Shaping an antibody Fv against ribosomal protein bS6m

The surface this antibody covers on small ribosomal subunit protein bS6m is mainly a helix and the strand beside it. Nonpolar side chains lie between them, lysines and an arginine line the helix, and the strand offers backbone groups for hydrogen bonding.

Target: MLYELAAIARVANPLAAHVEAKELATTLGKMIIRNNGVVREVIGLGLKPLPKIFKKAGERHFQGSHFVILFDSSSAVQREILRSLKNDPRVIRSFLTKVDDSKNYNAGSSVTRAIKAIKEHGYEKSIPL

Starting binder: VH: QVQLKESGPGLVAPSQSLSITCTVSGFSSTFIDDNWIRQPPGKGLEWLGMIDQDGTTAYNSALKSRLSITKDNSKSQVFLKMNSLQTDDTARYYCARGSPYYAFFIVFEYWGQGTLVTVSA VL: DIQMTQTTSSLSASLGDRVTISCRASHDIDDDLNWYQQKPDGTLKLLIYYASALASGVPSRFSGSGSGTDYSLTISNLEQEDVATYFCQQYKSYPVTFGGGTKLEIK

Here is the predicted structure of the unmutated complex.
């Protein structure tokens, strides 16, 4: 099944704003590949201010490094990925969408959906399991 | 398609500085890093350092005091400067770019052809 | 720094053979390992990433294996175009380091 994950990673050092986001994306890629999935694309969206101060793992965040990862996996693997992200202190927010892979994928529309969700809510969106 | 091409001086005298330009065409994003790697004649590959789209750098610690990597995003160019050249800095210098397709940003999918730099009196 | 060792510096084989190139890390690199092909003209190409994943456009006769500190690249059904030097590279920690290379020749 084709899934799209949008994530907001914390920024420990503004002068190296994407280090933790890249480490997180690599961790996700390893989880996907080890469980017979495929990583199709990773798109960095840059450092962006959050609509309000978010609290995660006892830390306060006013900005984050945003990215999208498009991947194939079983529904069981995708649920485990999402569970792992909720427990990761580097992850300010994440939300996952199942993509209809019977149609042509459009990476630009995935980016647009991720940005819109962040602007409207700034929160992790629950995916039906 | 991502393409990289190095342009350098060819011959440099000892104790002088090296300047090499990498011109990169094709897709780029905030997670895509550009890297410098060198290969002395008949020897292996040595990673020199990297720069990301925002200008954040990392350097090989053995060479850090002599290296500077910068970029000009408007011209799609990455620059390597190395000071205090010695004859053992003679090498083919490559630029390389990571791929957005693998979730592994220290995977050099795209390479330039390399430019030979000879350090000789 | 993590040192990468390819103990075999050159290797000779016949067309159609299966060859295996070894790479050892000084520390556990947890599959953070790539393989590259360098043609005689100096051209470099990614073959394998994350120890065993095949890069885009690479023939399936190339495969990677191993774990921990010990890794291998296998080339089955050897072809003339496989004449090259093969490098492993770790990305577990900075600085990124390469093996010394293994030159493959066809008899």
């Amino acid at each position: 099944m084709l899934y799209e994950l949008a994530a907001i990673a914390r920024v420990a050092n503004p002068l190296a704003a994407h280090v933790e986001a890249k480490e997180l994306a690599t961790t996700l890629g390893k989880m996907i590949i080890r469980n017979n999935g495929v990583v199709r694309e990773v798109i960095g969206l840059g450092l962006k201010p959050l609509p309000k101060i978010f609290k995660k793992a006892g830390e306060r965040h006013f900005q984050g490094s945003h990215f999208v990862i498009l991947f194939d996996s079983s529904s069981a693997v995708q649920r485990e990925i999402l569970r792992s992200l909720k427990n990761d202190p580097r992850v300010i927010r994440s939300f996952l969408t199942k993509v209809d892979d019977s149609k042509n994928y459009n990476a630009g529309s995935s980016v647009t959906r991720a940005i819109k969700a962040i602007k409207e809510h700034g929160y992790e969106k629950s995916i039906p399991l | 398609q991502v393409q990289l091409k190095e342009s350098g001086p060819g011959l440099v005298a000892p104790s002088q500085s090296l300047s090499i330009t990498c011109t990169v065409s094709g897709f780029s994003s905030t997670f895509i890093d550009d890297n410098w790697i060198r290969q002395p004649p008949g020897k292996g590959l040595e990673w020199l350092g990297m720069i990301d789209q925002d200008g954040t750098t990392a350097y090989n610690s053995a060479l850090k005091s002599r290296l500077s990597i910068t970029k000009d995003n408007s011209k799609s160019q990455v620059f390597l400067k190395m000071n205090s050249l010695q004859t053992d800095d003679t090498a083919r210098y490559y630029c390389a770019r990571g791929s957005p397709y693998y979730a592994f940003f220290i995977v050099f999918e795209y390479w330039g052809q390399g430019t030979l730099v000879t350090v000789s009196a | 720094d993590i040192q990468m060792t390819q103990t075999t510096s050159s290797l000779s084989a016949s067309l159609g053979d299966r060859v295996t190139i070894s790479c050892r890390a000084s520390h556990d690199i947890d599959d953070d390992l790539n393989w590259y092909q360098q043609k005689p003209d100096g051209t470099l190409k990614l073959l394998i990433y994350y120890a065993s994943a095949l890069a885009s456009g690479v023939p399936s006769r190339f495969s990677g294996s191993g774990s921990g500190t010990d890794y291998s690249l296998t080339i089955s059904n050897l072809e003339q175009e496989d004449v090259a030097t093969y490098f492993c590279q770790q990305y577990k920690s900075y600085p990124v380091t390469f093996g010394g290379g293994t030159k493959l020749e066809i008899k």

HC and LC mark the binder's heavy and light chains, and residues with neither mark belong to the target. Numbering runs sequentially along each chain, without an antibody scheme. Every structure and binding outcome here is computed, and nothing is measured.

The first step pairs HC F104L with HC I106K. HC F104 rests against T26, K30 and I33, while HC I106 has no lasting contact. Is this change favourable for binding? No, it is predicted to be strongly unfavourable. No reliable pose emerges, so the cause is uncertain: leucine may cover too little of the helix, or lysine may suit this positive surface poorly.

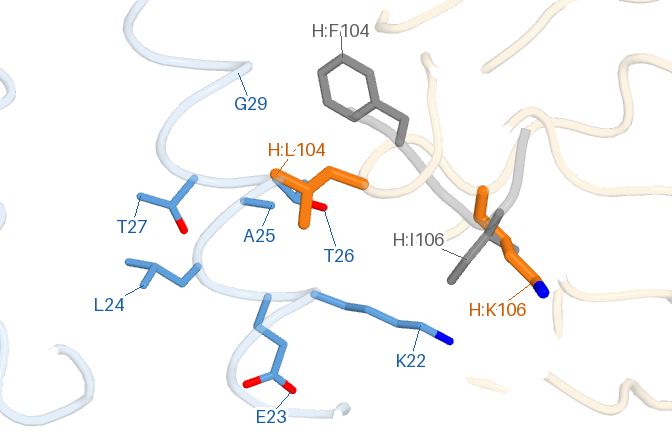
HC F104L and HC I106K overlaid on the earlier pose near K22, A25 and T26, with old side chains gray, new ones orange and target residues blue. In every panel, a dashed line is a polar contact in that particular model; only those that persist from model to model count as bonds in the text.

Again from the start come HC Y101T and LC V96W. The tyrosine grazes V39 and R40, and the valine makes no steady contact. Would these swaps compromise the binder's hold? Yes, the modelled hold weakens. The binder cannot be placed with confidence, though bulky tryptophan might disturb how its two chains fit together.

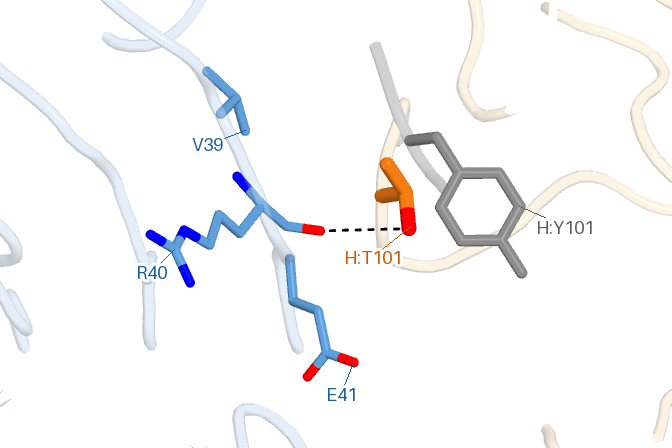
HC Y101T beside V39, R40 and E41.

HC T56I replaces a residue hydrogen-bonded to the L15 backbone, and HC F105L replaces a ring lying against K22, A25 and V42. Which should bind more tightly, this variant or the starting design? The starting design, by a wide predicted margin. The variant's pose is uncertain, but isoleucine lacks threonine's hydroxyl, which may matter.

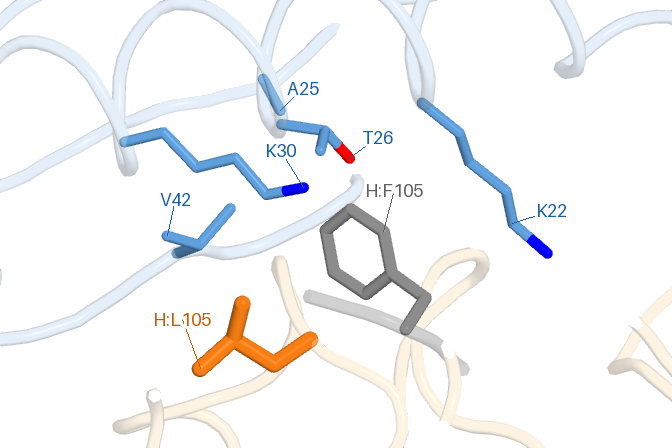
HC F105L near K22, A25, K30 and V42.

HC F31 nestles among H18, A21, K22, V42, G44 and F67, and HC P100 shares a backbone hydrogen bond with V42. Is the binder improved by HC F31G with HC P100F? It appears not; predicted binding worsens greatly, with no dependable pose. Glycine would empty the space between helix and strand, and losing proline could loosen the loop.

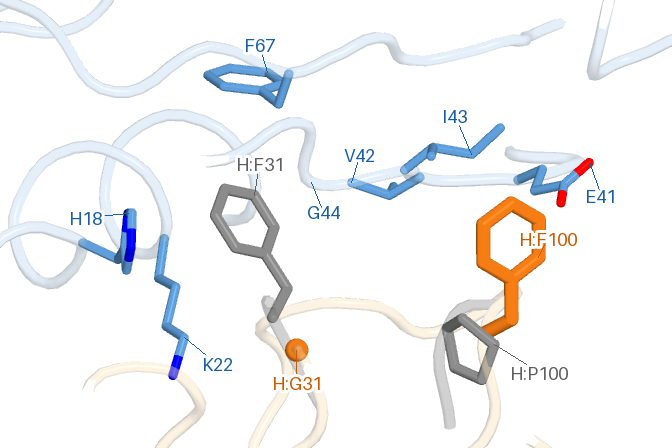
HC F31G and HC P100F overlaid on the earlier pose near H18, V42 and F67.

Now HC F104L, at the ring touching T26, K30 and I33, comes with LC D32M, at an aspartate salt-bridged to K30. Does binding drop? Yes, it is computed to drop steeply. The new contacts are unresolved, but methionine cannot replace a charge pair, and both swaps could weaken the grip around K30.

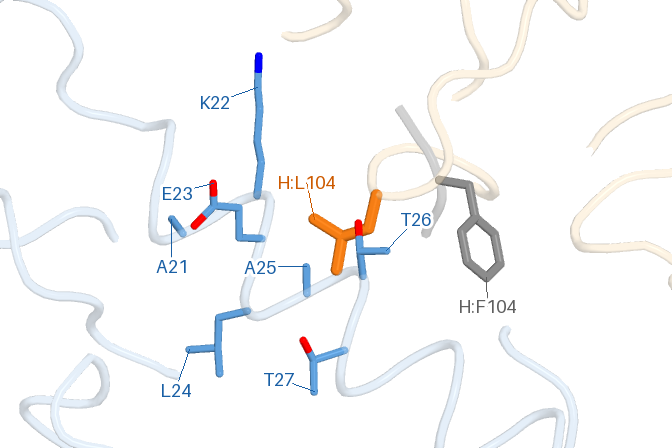
HC F104L overlaid on the earlier pose near K22, A25 and T26.

HC S29 brushes G44, while HC T56 bonds to the L15 backbone. Is HC S29G with HC T56M a favourable change? No, the prediction is far less favourable and yields no trustworthy pose. Added flexibility from glycine or loss of the threonine hydroxyl could be responsible.

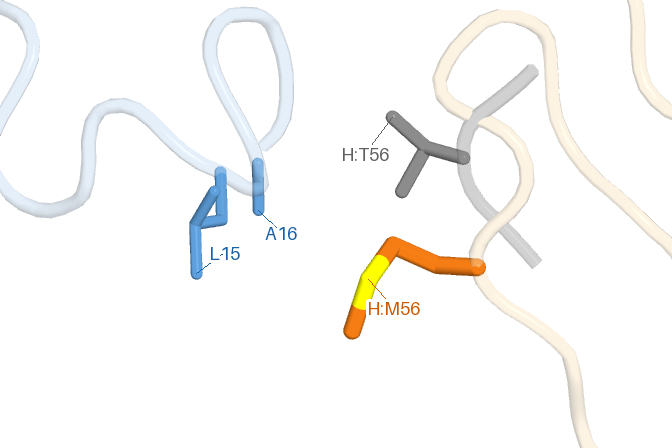
HC T56M beside L15 and A16.

The backbone of HC A103 bonds to T26, and HC F105 leans on K22, A25 and V42. Would HC A103R with HC F105Y compromise the hold? Yes, it is expected to suffer badly. With no settled pose, one can only suggest that arginine brings bulk and positive charge near the helix lysines, or that tyrosine pushes a hydroxyl into nonpolar surroundings.

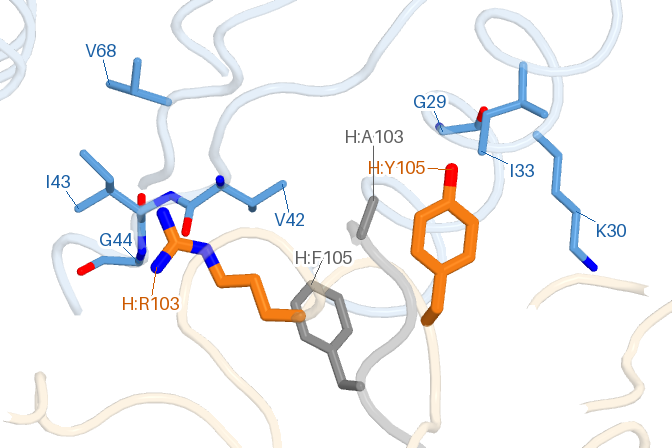
HC A103R and HC F105Y overlaid on the earlier pose near K30, I33 and V42.

HC F31I changes the ring set among A21, V42, F67 and their neighbours, and HC F104L changes the one on T26, K30 and I33. Which binds more tightly, variant or starting design? The starting design is predicted to be far tighter. The variant finds no convincing placement. Both replacements are hydrophobic, which suggests that size or flatness matters at one or both sites.

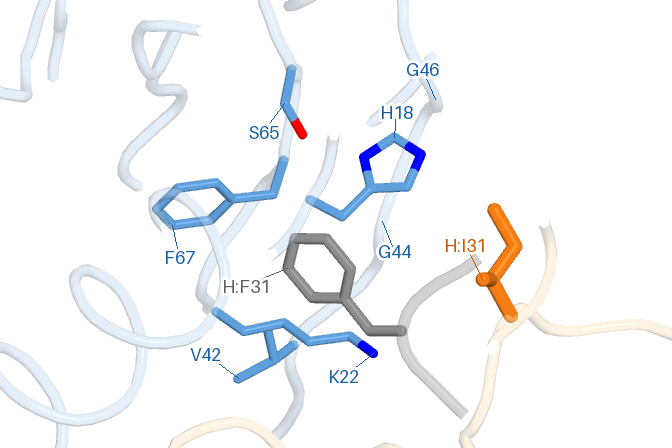
HC F31I overlaid on the earlier pose near H18, V42 and F67.

The next step combines HC Y101T, where tyrosine skims V39 and R40, with HC F105L, where phenylalanine meets K22, A25 and V42. Is the binder improved? It appears so; predicted binding strengthens, and both swaps enter the best design so far. HC T101 lightly touches V39, R40 and E41, and HC L105 now lies against K30. HC F104 trades packing against T26 for A25, HC T30 trades G46 for H18 and G44, and HC A103 loses its bond to T26. The smaller side chains may let the loop reseat, with HC F104 taking space the neighbouring ring has left. Each swap has already appeared in a losing pair, so its partner evidently matters.

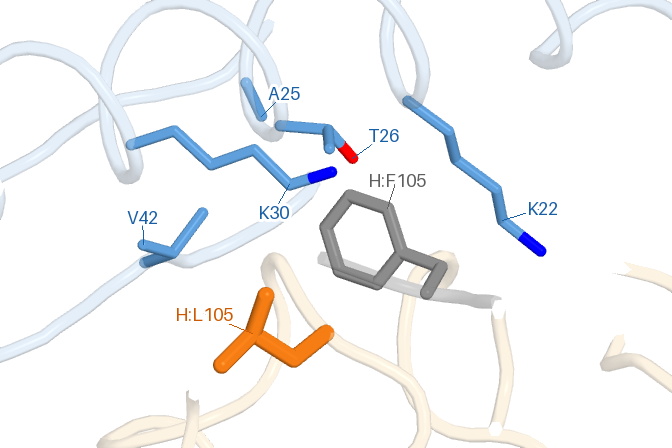
HC F105L among K22, A25, T26, K30 and V42.

In this design HC F104 contacts A25, G29, I33, V39 and V42, and its backbone bonds to T26; HC S29 just reaches G44. With HC S29L and HC F104E, does binding drop? Yes, modelled binding falls sharply. No clear pose remains, and placing a carboxylate in a nonpolar hollow is a plausible cause, although leucine may contribute.

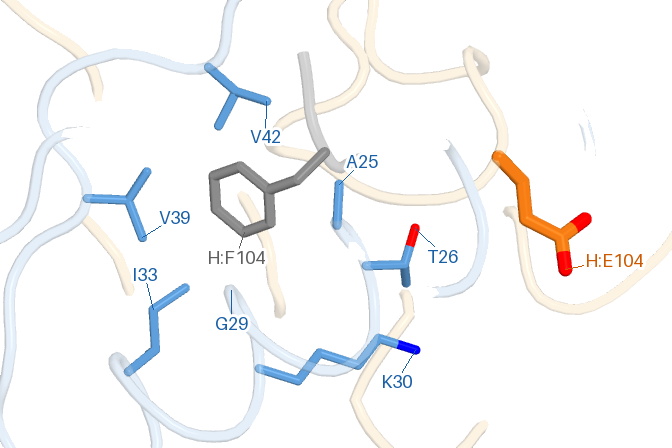
HC F104E overlaid on the earlier pose near A25, I33, V39 and V42.

HC D52 lightly touches K22, and HC L105 rests on K30. Is HC D52F with HC L105I favourable? No, it is computed to be very unfavourable, leaving the pose in doubt. Phenylalanine removes a negative charge near K22, and isoleucine's branching close to the backbone may strain the loop.

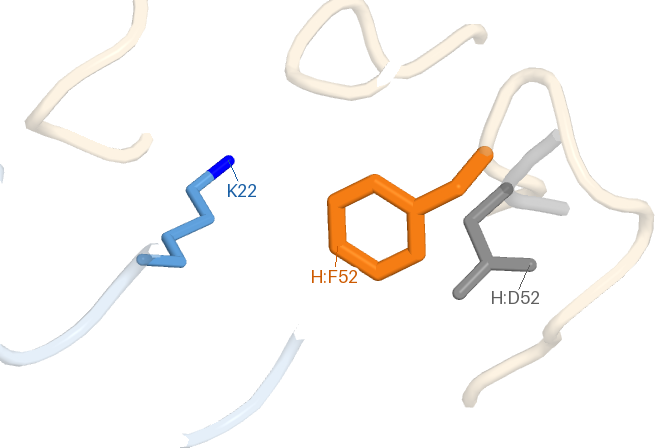
HC D52F beside K22.

HC F31 now sits among A21, K22, A25, V42, G44 and F67, and HC D54 hydrogen-bonds to H18. Would HC F31L with HC D54Y compromise the hold? Yes, the predicted hold is much weaker. Leucine gains a backbone bond to K22 but no longer packs against A25 or V42. Tyrosine lies against A17 and H18 and bonds to the L47 backbone, while HC T30 loses H18. The new contacts apparently cannot repay a less well filled hollow and the lost bond to H18.

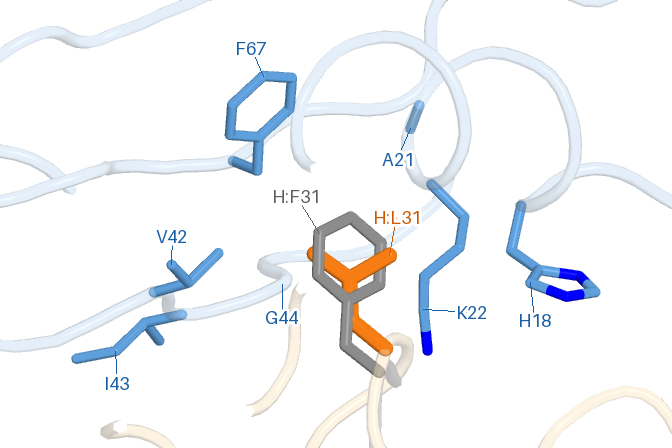
HC F31L near A21, K22, V42 and F67.

HC F31N alters the same ring between helix and strand, and LC Y49W alters a framework residue that grazes I33. Which binds more tightly, this variant or the best design so far? The best design so far, by a large computed margin. The variant has no credible pose; polar asparagine probably suits the hollow poorly, and tryptophan may crowd I33.

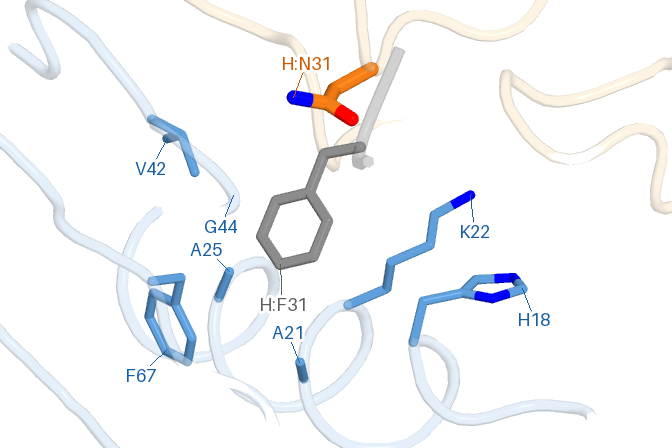
HC F31N near A21, A25, V42 and F67.

HC F31I, again at the ring reaching A25, V42 and F67, now accompanies HC I106H, at a position without steady contact. Is the binder improved? It appears not; expected binding is far worse. The placement is unreliable, but the result fits a need for the ring, without clearing histidine of blame.

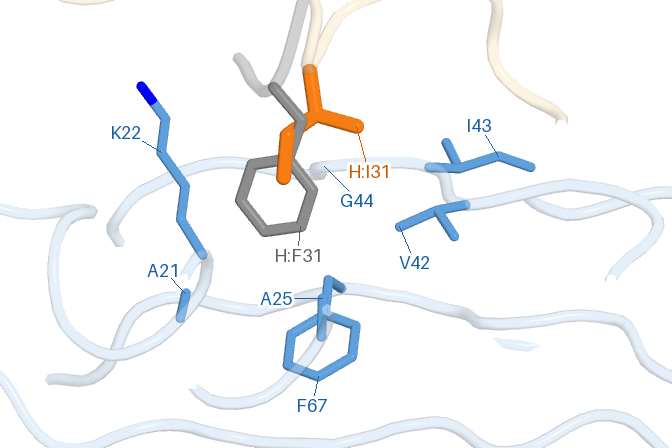
HC F31I near A21, A25, V42 and F67.

Neither LC D31 nor LC Y91 touches the target consistently. With LC D31G and LC Y91F, does binding drop? No, predicted binding climbs, and both swaps are kept. The new residues make no steady contact either, so contacts do not explain the gain. An indirect effect on loop shape is possible.

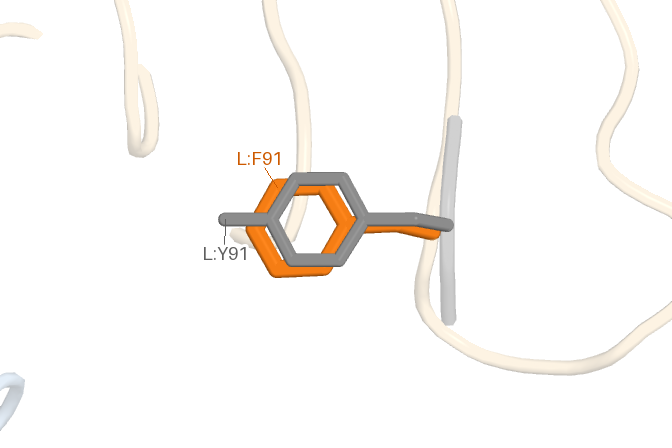
LC Y91F, with no target residue near enough to draw.

HC G98 and HC E109 also lack lasting target contacts. Is HC G98E with HC E109A favourable? No, it is predicted to be highly unfavourable, and the pair is dropped. Neither new residue engages the target, yet HC F31 loses its packing with A25, HC P100 with E41, and HC F104 with I33. Changing the base of HC CDR3 may shift the residues that do bind.

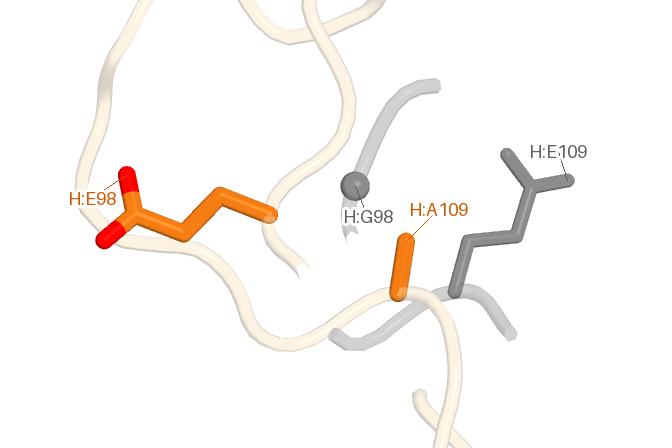
HC G98E and HC E109A, with no target residue near enough to draw.

The best design overall carries HC Y101T, HC F105L, LC D31G and LC Y91F. It is predicted to bind far better than the start, with moderate confidence in the modelled interface.

Final binder: VH: QVQLKESGPGLVAPSQSLSITCTVSGFSSTFIDDNWIRQPPGKGLEWLGMIDQDGTTAYNSALKSRLSITKDNSKSQVFLKMNSLQTDDTARYYCARGSPTYAFLIVFEYWGQGTLVTVSA VL: DIQMTQTTSSLSASLGDRVTISCRASHDIDGDLNWYQQKPDGTLKLLIYYASALASGVPSRFSGSGSGTDYSLTISNLEQEDVATYFCQQFKSYPVTFGGGTKLEIK

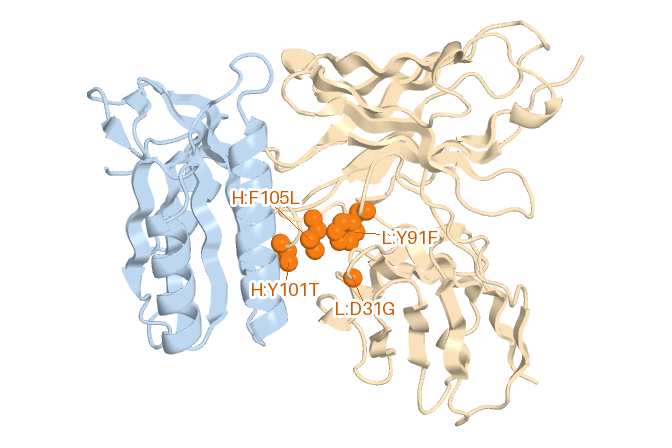
The final complex, with the target pale blue, the binder pale orange and the changed side chains as orange spheres.

For this target, the predictions favour two phenylalanines between helix and strand: HC F31 against A21, K22, A25, V42, G44 and F67, and HC F104 against A25, G29, I33, V39 and V42. Along the strand, HC P100 and HC T101 bond to the backbones of V42 and R40, and the compact pairing of HC T101 with HC L105 is preferred to the original rings. Acidic side chains meet the helix's positive charges: HC D33 and HC D52 at K22, LC D32 at K30, and LC D30 at R34. LC Y49 and LC Y50 cover I33, and HC F27 reaches I118 and K119.

The predictions argue against smaller or polar replacements for either central phenylalanine, removing those acids, adding positive charge to HC CDR3, or disturbing that loop's base. Because all swaps come in pairs, each preference for a single position remains an inference.